# A nanobody at the surface of a DUF2294 protein

The surface this nanobody covers is built from strands and loops, bordered by a helix, and it mixes aromatic and aliphatic side chains with charged lysines. It belongs to a DUF2294 domain-containing protein from Bacillota, and the sequence shown may be just one domain. Every structure and outcome here comes from a model, with nothing measured at the bench.

Target: MKIDVKTLEKLVWIIYKRFFIEKGKLKDIQIKIDQYIQIRMVLVYKGIETKIHIDARPYVNEDIIIDSQGSIRYGFLKLNYAKMLQEWVKDIPQVSVNNTQIRVKNEYLQDIRLNSQEIELELY

Starting nanobody: QVQLVEYGGGSVQAGGYLRLSCVASGSIFSLLALGWYRQAPGKERELVASIRGDGSTDYADSVKGRFTISRDNAKNTVYLQMNSLKPEDTAVYYCAAFLMRGLLDVYWGQGTQVTVSS

Predicted structure:
Amino acid sequence: MKIDVKTLEKLVWIIYKRFFIEKGKLKDIQIKIDQYIQIRMVLVYKGIETKIHIDARPYVNEDIIIDSQGSIRYGFLKLNYAKMLQEWVKDIPQVSVNNTQIRVKNEYLQDIRLNSQEIELELY
Amino acid sequence: QVQLVEYGGGSVQAGGYLRLSCVASGSIFSLLALGWYRQAPGKERELVASIRGDGSTDYADSVKGRFTISRDNAKNTVYLQMNSLKPEDTAVYYCAAFLMRGLLDVYWGQGTQVTVSS
């Protein structure tokens, strides 16, 4: 199964509206995919703009593992990415974080590959 | 629960000075930063100056060299010294407190009017 960048952006909008609407108003998202998934988001929370930059590399090792790094700027304030990541996912039972590595429970995926402007998922 | 109260607003002539203070009370355990914002009629609220827990500061370009932010941690008070005031500095000035409690949280004061006449 292949998911292009445009579809992935729509999925992020859906996930945001379902799970994260209380964390601010998402104004913009841009995704680029090559060796990494590069995510650039703009949020507004309590009247102040938040800029989020994330670089992520997902792969399967029993679970889905996402090696990530990022920066979060809330107005003038640079926030600790690892701490914010932990807080974002703390109430999602299928997701855990160790520093900046994200682990997602995996029932169906055999492999994940990054191609130019798309993610390829291989199911069992 | 954080409460912020601004003091020191008023009217001055151009070239004058004012000192604003903001007293923070309540649960400020996870305080990251304090800041001053301002909003003129018909404009969006903008950052004027900020000070972080490590003492580092930021200023808007329009106030650099004229305004100084400082903090008294013992009194949980942030100050804004405003020198060489200009009519374009006329606005409501708001104190903001930035806390990390789970996620980022922001508290605003009621605002204090600063009016600079030519």
């Amino acid at each position: 199964m292949k998911i292009d960048v445009k579809t992935l952006e729509k999925l992020v909008w859906i996930i945001y509206k379902r799970f994260f609407i209380e964390k601010g108003k998402l104004k913009d998202i841009q995704i680029k995919i090559d060796q990494y998934i590069q995510i650039r988001m703009v949020l507004v929370y309590k009247g102040i703009e938040t800029k989020i930059h994330i670089d992520a590399r997902p792969y399967v090792n029993e679970d889905i593992i996402i090696d990530s790094q990022g920066s979060i700027r809330y107005g003038f304030l640079k926030l600790n990415y690892a701490k914010m990541l932990q807080e974002w996912v703390k109430d999602i039972p299928q997701v855990s974080v160790n520093n900046t590595q994200i682990r997602v429970k995996n029932e169906y995926l055999q492999d994940i590959r990054l191609n130019s402007q798309e993610i390829e998922l291989e199911l069992y | 629960q954080v409460q912020l109260v601004e003091y020191g607003g008023g009217s001055v002539q151009a070239g004058g000075y004012l000192r604003l203070s903001c007293v923070a009370s309540g649960s400020i355990f996870s305080l990251l930063a304090l800041g001053w914002y301002r909003q003129a009629p018909g404009k969006e609220r903008e950052l004027v100056a900020s000070i972080r827990g490590d003492g580092s500061t930021d200023y808007a370009d329009s106030v650099k060299g004229r305004f100084t932010i400082s903090r008294d941690n013992a009194k949980n008070t942030v100050y804004l010294q405003m020198n060489s005031l200009k009519p374009e500095d006329t606005a409501v000035y708001y104190c903001a407190a930035f806390l990390m409690r789970g996620l980022l949280d922001v508290y605003w004061g009621q605002g204090t009017q600063v009016t600079v006449s030519s």

Numbering is sequential along each chain rather than by an antibody scheme. Substitutions are always in the nanobody, and each mutant is compared with the working design, the best one so far.

## The aromatic patch around target Phe76

Changing phenylalanine 98 to tyrosine is predicted to destabilize the complex. In CDR3, Phe98 rests against the target's Ile48, Tyr74, Phe76 and Leu77, whereas the mutant cannot be placed reliably. The added hydroxyl may be hard to accommodate among these largely nonpolar side chains.

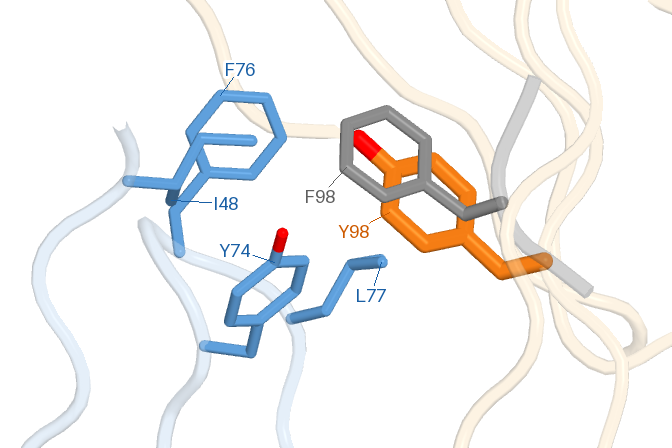
Phenylalanine 98 to tyrosine near target Ile48, Tyr74, Phe76 and Leu77, with the old side chain gray, the new one orange and the target blue. Throughout, dashed lines are the polar contacts of just the one model drawn; the text counts only contacts that most of the models share.

With serine 50 to valine, the mutant ranks worse. Ser50, in CDR2, lies against target Phe76. Valine might seem a natural partner for that ring, but its binding position is uncertain, leaving the decline unexplained.

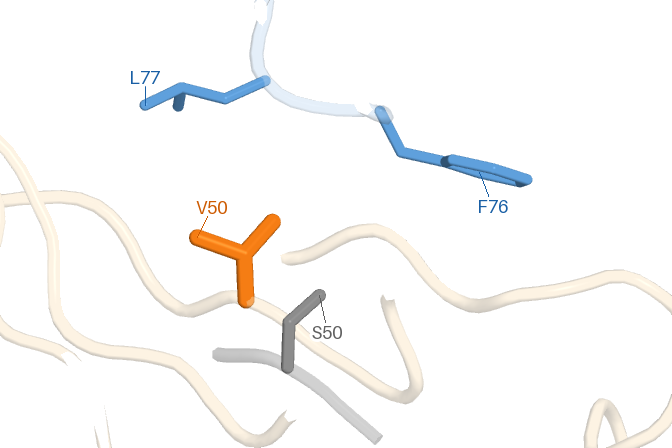
Serine 50 to valine beside target Phe76 and Leu77.

Predicted affinity decreases when phenylalanine 98 to serine accompanies glycine 102 to glutamine. Gly102, also in CDR3, only grazes target Glu87 and Lys90. No dependable pose emerges. Losing the Phe98 ring is a plausible cause, though glutamine could also restrict the loop.

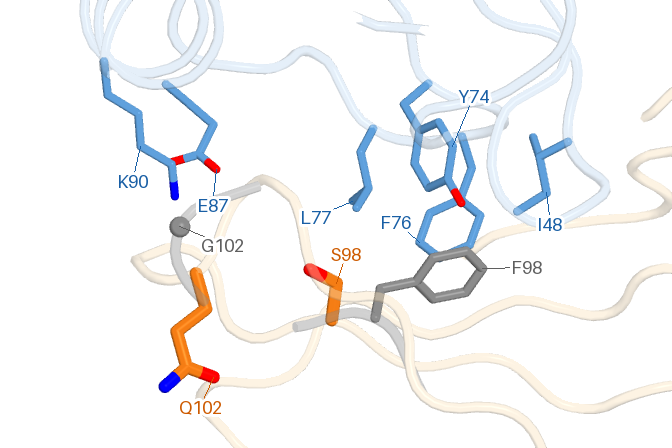
Phenylalanine 98 to serine and glycine 102 to glutamine, with target Ile48, Tyr74, Phe76, Leu77, Glu87 and Lys90.

## CDR3 along the target's strands

Leucine 103 to isoleucine with aspartate 105 to alanine is inferior by the score. In the working design, Leu103 touches target Lys23 and Asp105 forms a salt bridge with target Lys46. Alanine cannot supply that charge, but with two substitutions and an unresolved pose, the cause stays open.

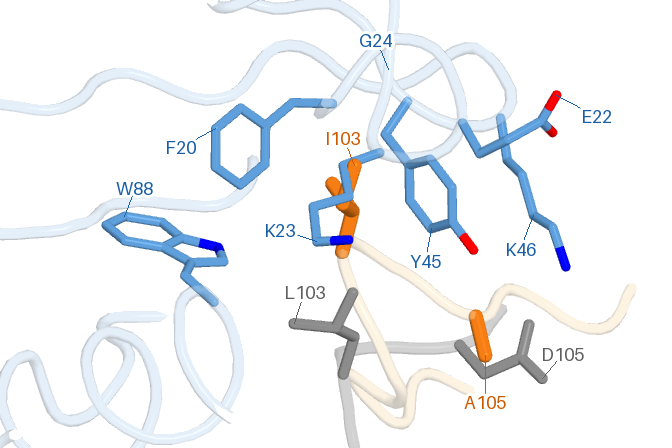
Leucine 103 to isoleucine and aspartate 105 to alanine, laid onto the earlier pose near target Lys23, Tyr45 and Lys46.

Combining leucine 32 to phenylalanine, leucine 103 to isoleucine and aspartate 105 to lysine also ranks worse. Leu32, in CDR1, just brushes target Leu77 and Leu79. The model finds no convincing placement. Lys105 might be repelled by target Lys46, although Ile103 is common to this mutant and the previous one.

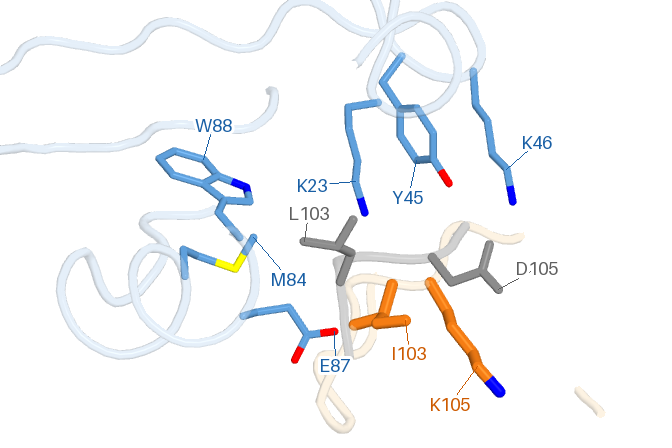
Leucine 103 to isoleucine and aspartate 105 to lysine, with target Lys23, Tyr45, Lys46, Met84, Glu87 and Trp88.

Leucine 104 to valine is predicted to stabilize the complex greatly, and it gives a new working design. Leu104 contacts target Tyr74 and makes a backbone hydrogen bond to target Tyr45. Valine gives up that bond, keeps Tyr74 and adds target Leu79, while the nanobody's Arg52 settles against Phe76. The shorter side chain probably lets CDR3 sit more snugly on this hydrophobic surface.

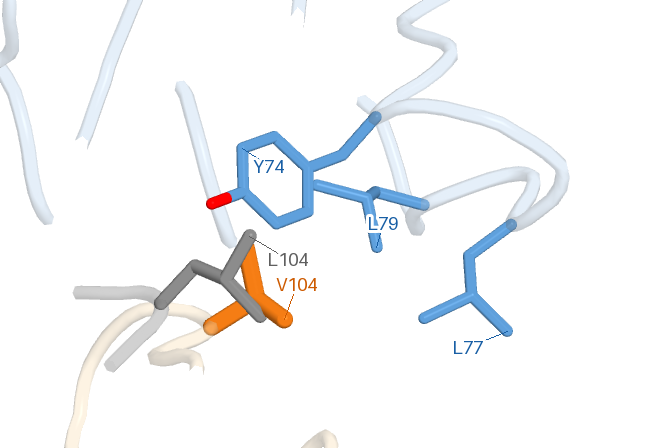
Leucine 104 to valine among target Tyr74, Leu77 and Leu79.

## The CDR loops and the rim of the site

The modelled interface deteriorates sharply with arginine 52 to glutamine plus glycine 102 to alanine. Arg52, in CDR2, leans on target Phe76 and hydrogen-bonds to its backbone, while Gly102 scarcely reaches Glu87. The mutant has no trustworthy pose, so lost contacts at 52 cannot be separated from lost flexibility at 102.

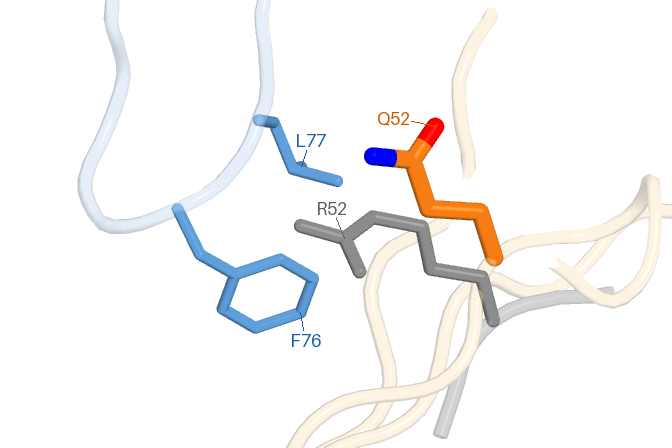
Arginine 52 to glutamine beside target Phe76 and Leu77.

Serine 30 to glycine with aspartate 58 to asparagine ranks better, and both are carried forward. Neither position, in CDR1 and CDR2 respectively, holds a steady contact before or after, and the nanobody's Val106 loses its contact with target Ile48. The contacts do not explain the gain.

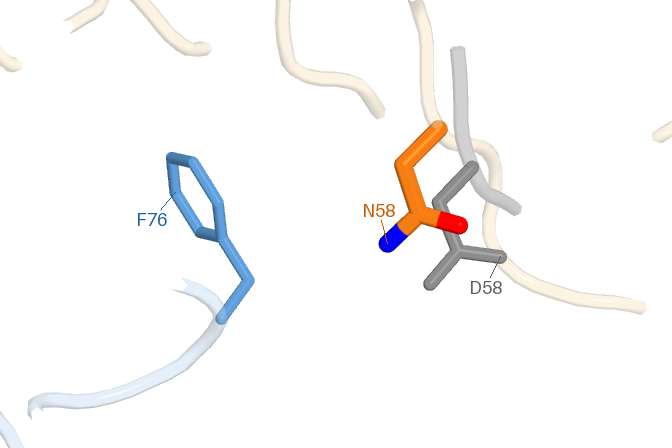
Aspartate 58 to asparagine, with target Phe76.

Predicted affinity falls steeply for asparagine 58 to threonine, phenylalanine 98 to proline and aspartate 105 to arginine together. Asn58 has no lasting contact, but Phe98 covers the aromatic patch, and Asp105 now hydrogen-bonds to target Tyr45 as well as pairing with Lys46. Removing the ring and reversing the charge could each contribute, and the mutant cannot be positioned with confidence.

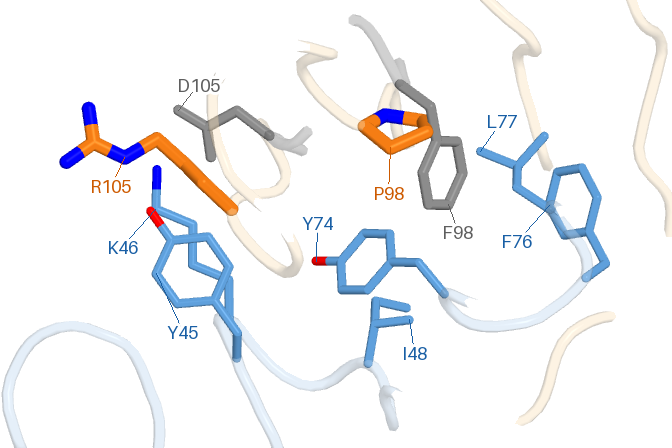
Phenylalanine 98 to proline and aspartate 105 to arginine, laid onto the earlier pose by target Tyr45, Lys46, Ile48, Tyr74, Phe76 and Leu77.

On its own, leucine 99 to isoleucine is inferior by the score. Neither side chain at this CDR3 position steadily engages the target, so any effect is presumably indirect.

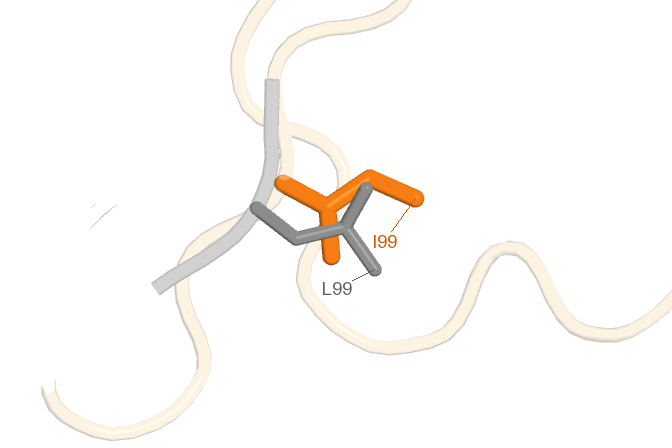
Leucine 99 to isoleucine, with no target residue close enough to draw.

## CDR2 and CDR3 across the hydrophobic face

Serine 50 to tyrosine with arginine 101 to glutamate ranks far worse. Ser50 touches target Phe76, whereas Arg101, in CDR3, has no regular partner. The binding position becomes uncertain, and either the added bulk or the reversed charge might be responsible.

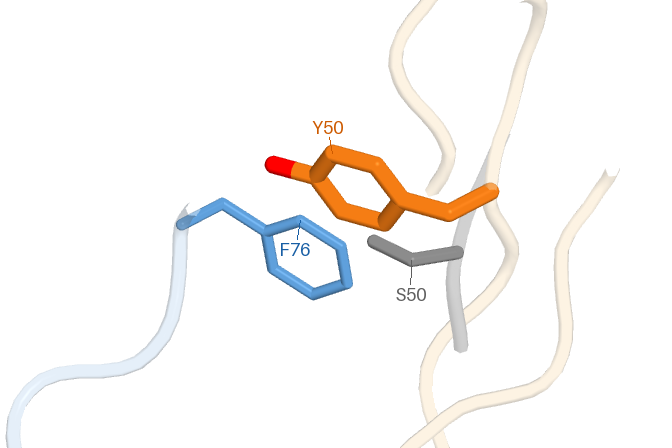
Serine 50 to tyrosine beside target Phe76.

Serine 50 to glycine, leucine 103 to lysine and valine 104 to isoleucine are jointly predicted to destabilize the complex. Gly50 retains only a glancing contact with target Phe76. Leu103, which by now lies against target Met84 and Glu87, gives way to a lysine that keeps only Glu87. Ile104 adds target Tyr45, and nanobody residues 33, 52 and 58 gain contacts around Phe76 and Leu77. However, Asp105 loses its hydrogen bond to Tyr45 and Val106 leaves Tyr74, losses that may outweigh the additions.

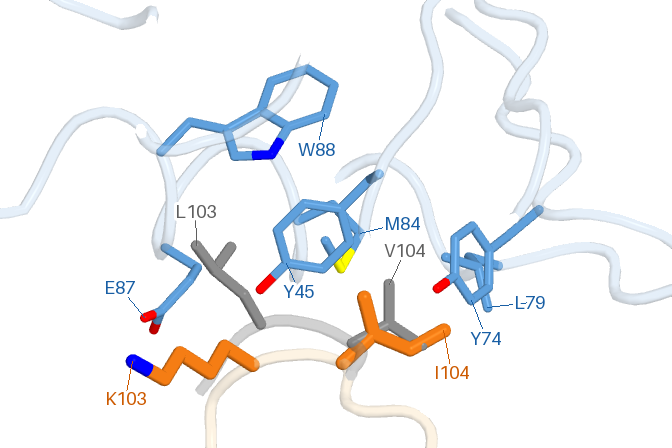
Valine 104 to isoleucine and leucine 103 to lysine, with target Tyr45, Tyr74, Leu79, Met84, Glu87 and Trp88.

The modelled interface deteriorates markedly with alanine 33 to glycine, serine 50 to leucine and arginine 52 to serine. All three original residues, including Ala33 in CDR1, engage target Phe76. Their replacements reach only Leu77, weakly in the case of Gly33 and Ser52. Phe98 also loses Phe76, and the hydrogen bonds from Asp105 to Tyr45 and from framework Trp108 to the Lys46 backbone disappear. The nanobody seems to shift, and new contacts from its Leu32, Asn58 and Met100 do not compensate.

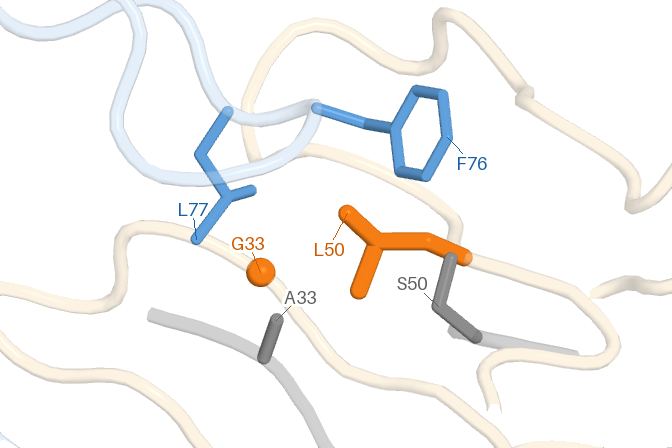
Serine 50 to leucine and alanine 33 to glycine near target Phe76 and Leu77.

Phenylalanine 98 to methionine with aspartate 105 to methionine is far inferior by the score. Methionine is hydrophobic, but it offers neither a flat ring for the aromatic patch nor a charge for target Lys46. Either loss could matter, and no reliable pose is found.

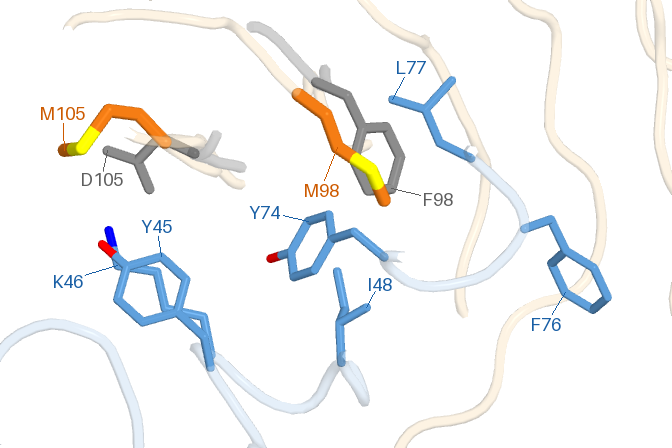
Phenylalanine 98 and aspartate 105, each to methionine, with target Tyr45, Lys46, Ile48, Tyr74, Phe76 and Leu77.

Predicted affinity increases with serine 50 to tyrosine, arginine 52 to leucine and arginine 101 to glutamate, and this mutant becomes the working design. Tyr50 and Leu52 both lie against target Phe76, at the cost of the arginine's hydrogen bond, while Glu101 makes no steady contact. The nanobody's Leu103 gains target Leu79 and Lys83, and its Met100 leaves Met84. Only Leu52 distinguishes this from the earlier Tyr50 and Glu101 mutant, so it makes the difference in this setting, perhaps by leaving room for the tyrosine.

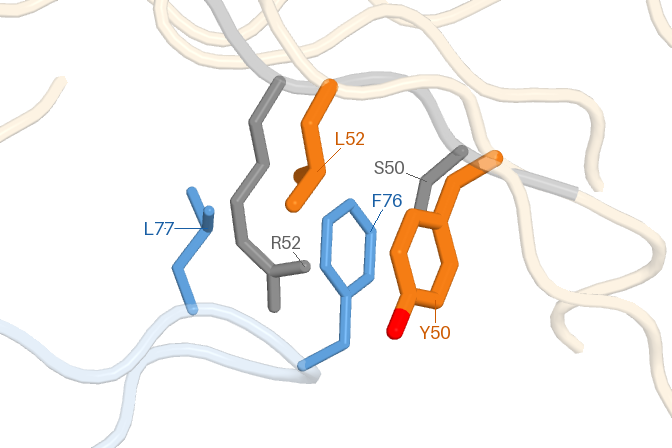
Arginine 52 to leucine and serine 50 to tyrosine, with target Phe76 and Leu77.

## The edges and supports of the binding loops

Glycine 53 to serine with methionine 100 to leucine leaves the ranking essentially unchanged and is not kept. Position 53, in CDR2, has no steady contact either way. Leu100 skims target Lys83, where methionine had no regular partner, and Asp105 loses some contact with Tyr45.

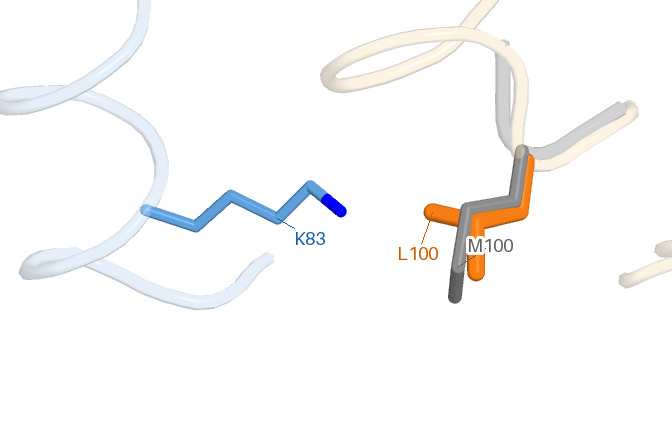
Methionine 100 to leucine near target Lys83.

Leucine 34 to valine with leucine 99 to isoleucine is superior by the score, and both join the working design. Neither position holds on to the target before or after. Since Ile99 alone ranked worse earlier, Val34 in CDR1 or the intervening substitutions may alter how the loops are supported, but the contacts give no answer.

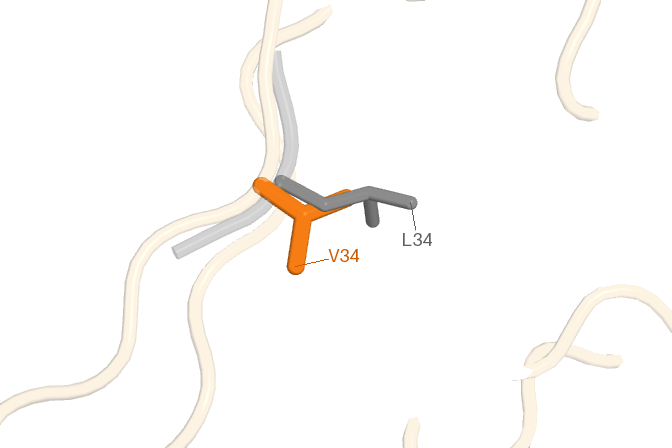
Leucine 34 to valine, with no target residue close enough to draw.

Glycine 30 to serine, tyrosine 50 to serine and valine 104 to proline together rank worse. Position 30 still has no steady contact, and Ser50 meets target Phe76 with a much smaller side chain. Pro104 keeps target Tyr74 and Leu79 and adds Met84, while the nanobody's Met100 gains Leu79. However, Leu103 loses Leu79, Lys83 and Met84, possibly because proline reshapes the loop.

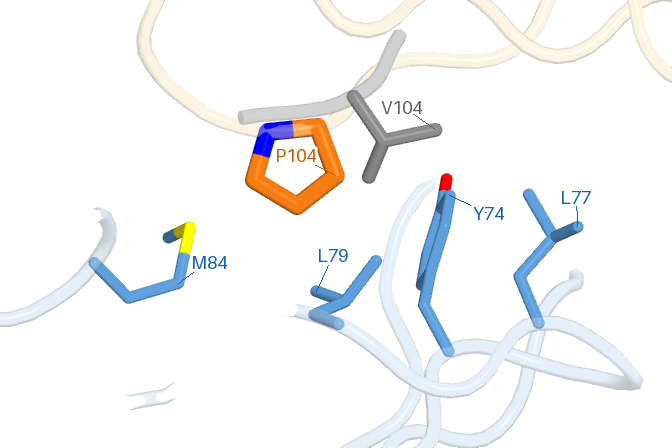
Glycine 30 to serine aside, valine 104 to proline is shown among target Tyr74, Leu77, Leu79 and Met84.

## What the target asks of a binder

The best design overall carries Gly30, Val34, Tyr50, Leu52, Asn58, Ile99, Glu101 and Val104. It ranks far better than the start, and its interface is predicted with confidence.

Final nanobody: QVQLVEYGGGSVQAGGYLRLSCVASGSIFGLLAVGWYRQAPGKERELVAYILGDGSTNYADSVKGRFTISRDNAKNTVYLQMNSLKPEDTAVYYCAAFIMEGLVDVYWGQGTQVTVSS

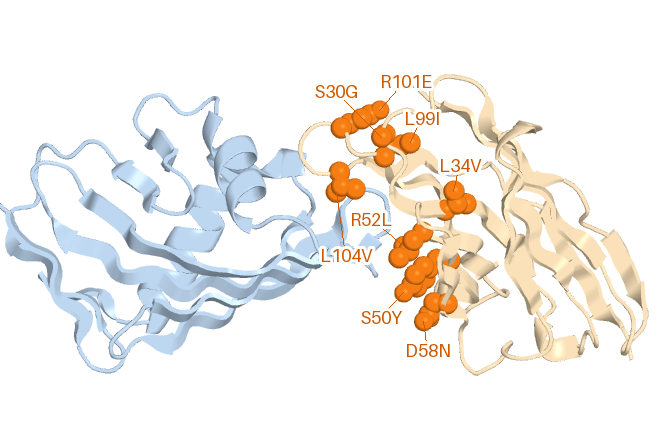
The final complex, with the target pale blue, the nanobody pale orange and side chains that differ from the start as orange spheres.

The predictions favor a close, mostly hydrophobic cover for target Phe76, supplied by the nanobody's Ala33, Leu47, Tyr50, Leu52 and Phe98. Phenylalanine suits position 98, where it also meets Ile48, Tyr74 and Leu77, and tyrosine at 50 is favored only in company with leucine at 52.

Along CDR3, they favor a compact valine at 104 against target Tyr74 and Leu79, the clearest gain from a single substitution. Leucine at 103 covers Leu79, Lys83 and Met84, and aspartate at 105 pairs with Lys46 and hydrogen-bonds to Tyr45. Val106 and framework Arg45 and Trp108 complete the contact with the target's Lys46 to Ile48 stretch, though none of the three is varied.

The predictions argue against adding a hydroxyl to Phe98 or removing its ring, placing valine at 50 beside Arg52, and giving up Leu103 or the negative charge at 105. Apart from Tyr98 and Val50, those warnings rest on combined substitutions, so they are less certain for any one position.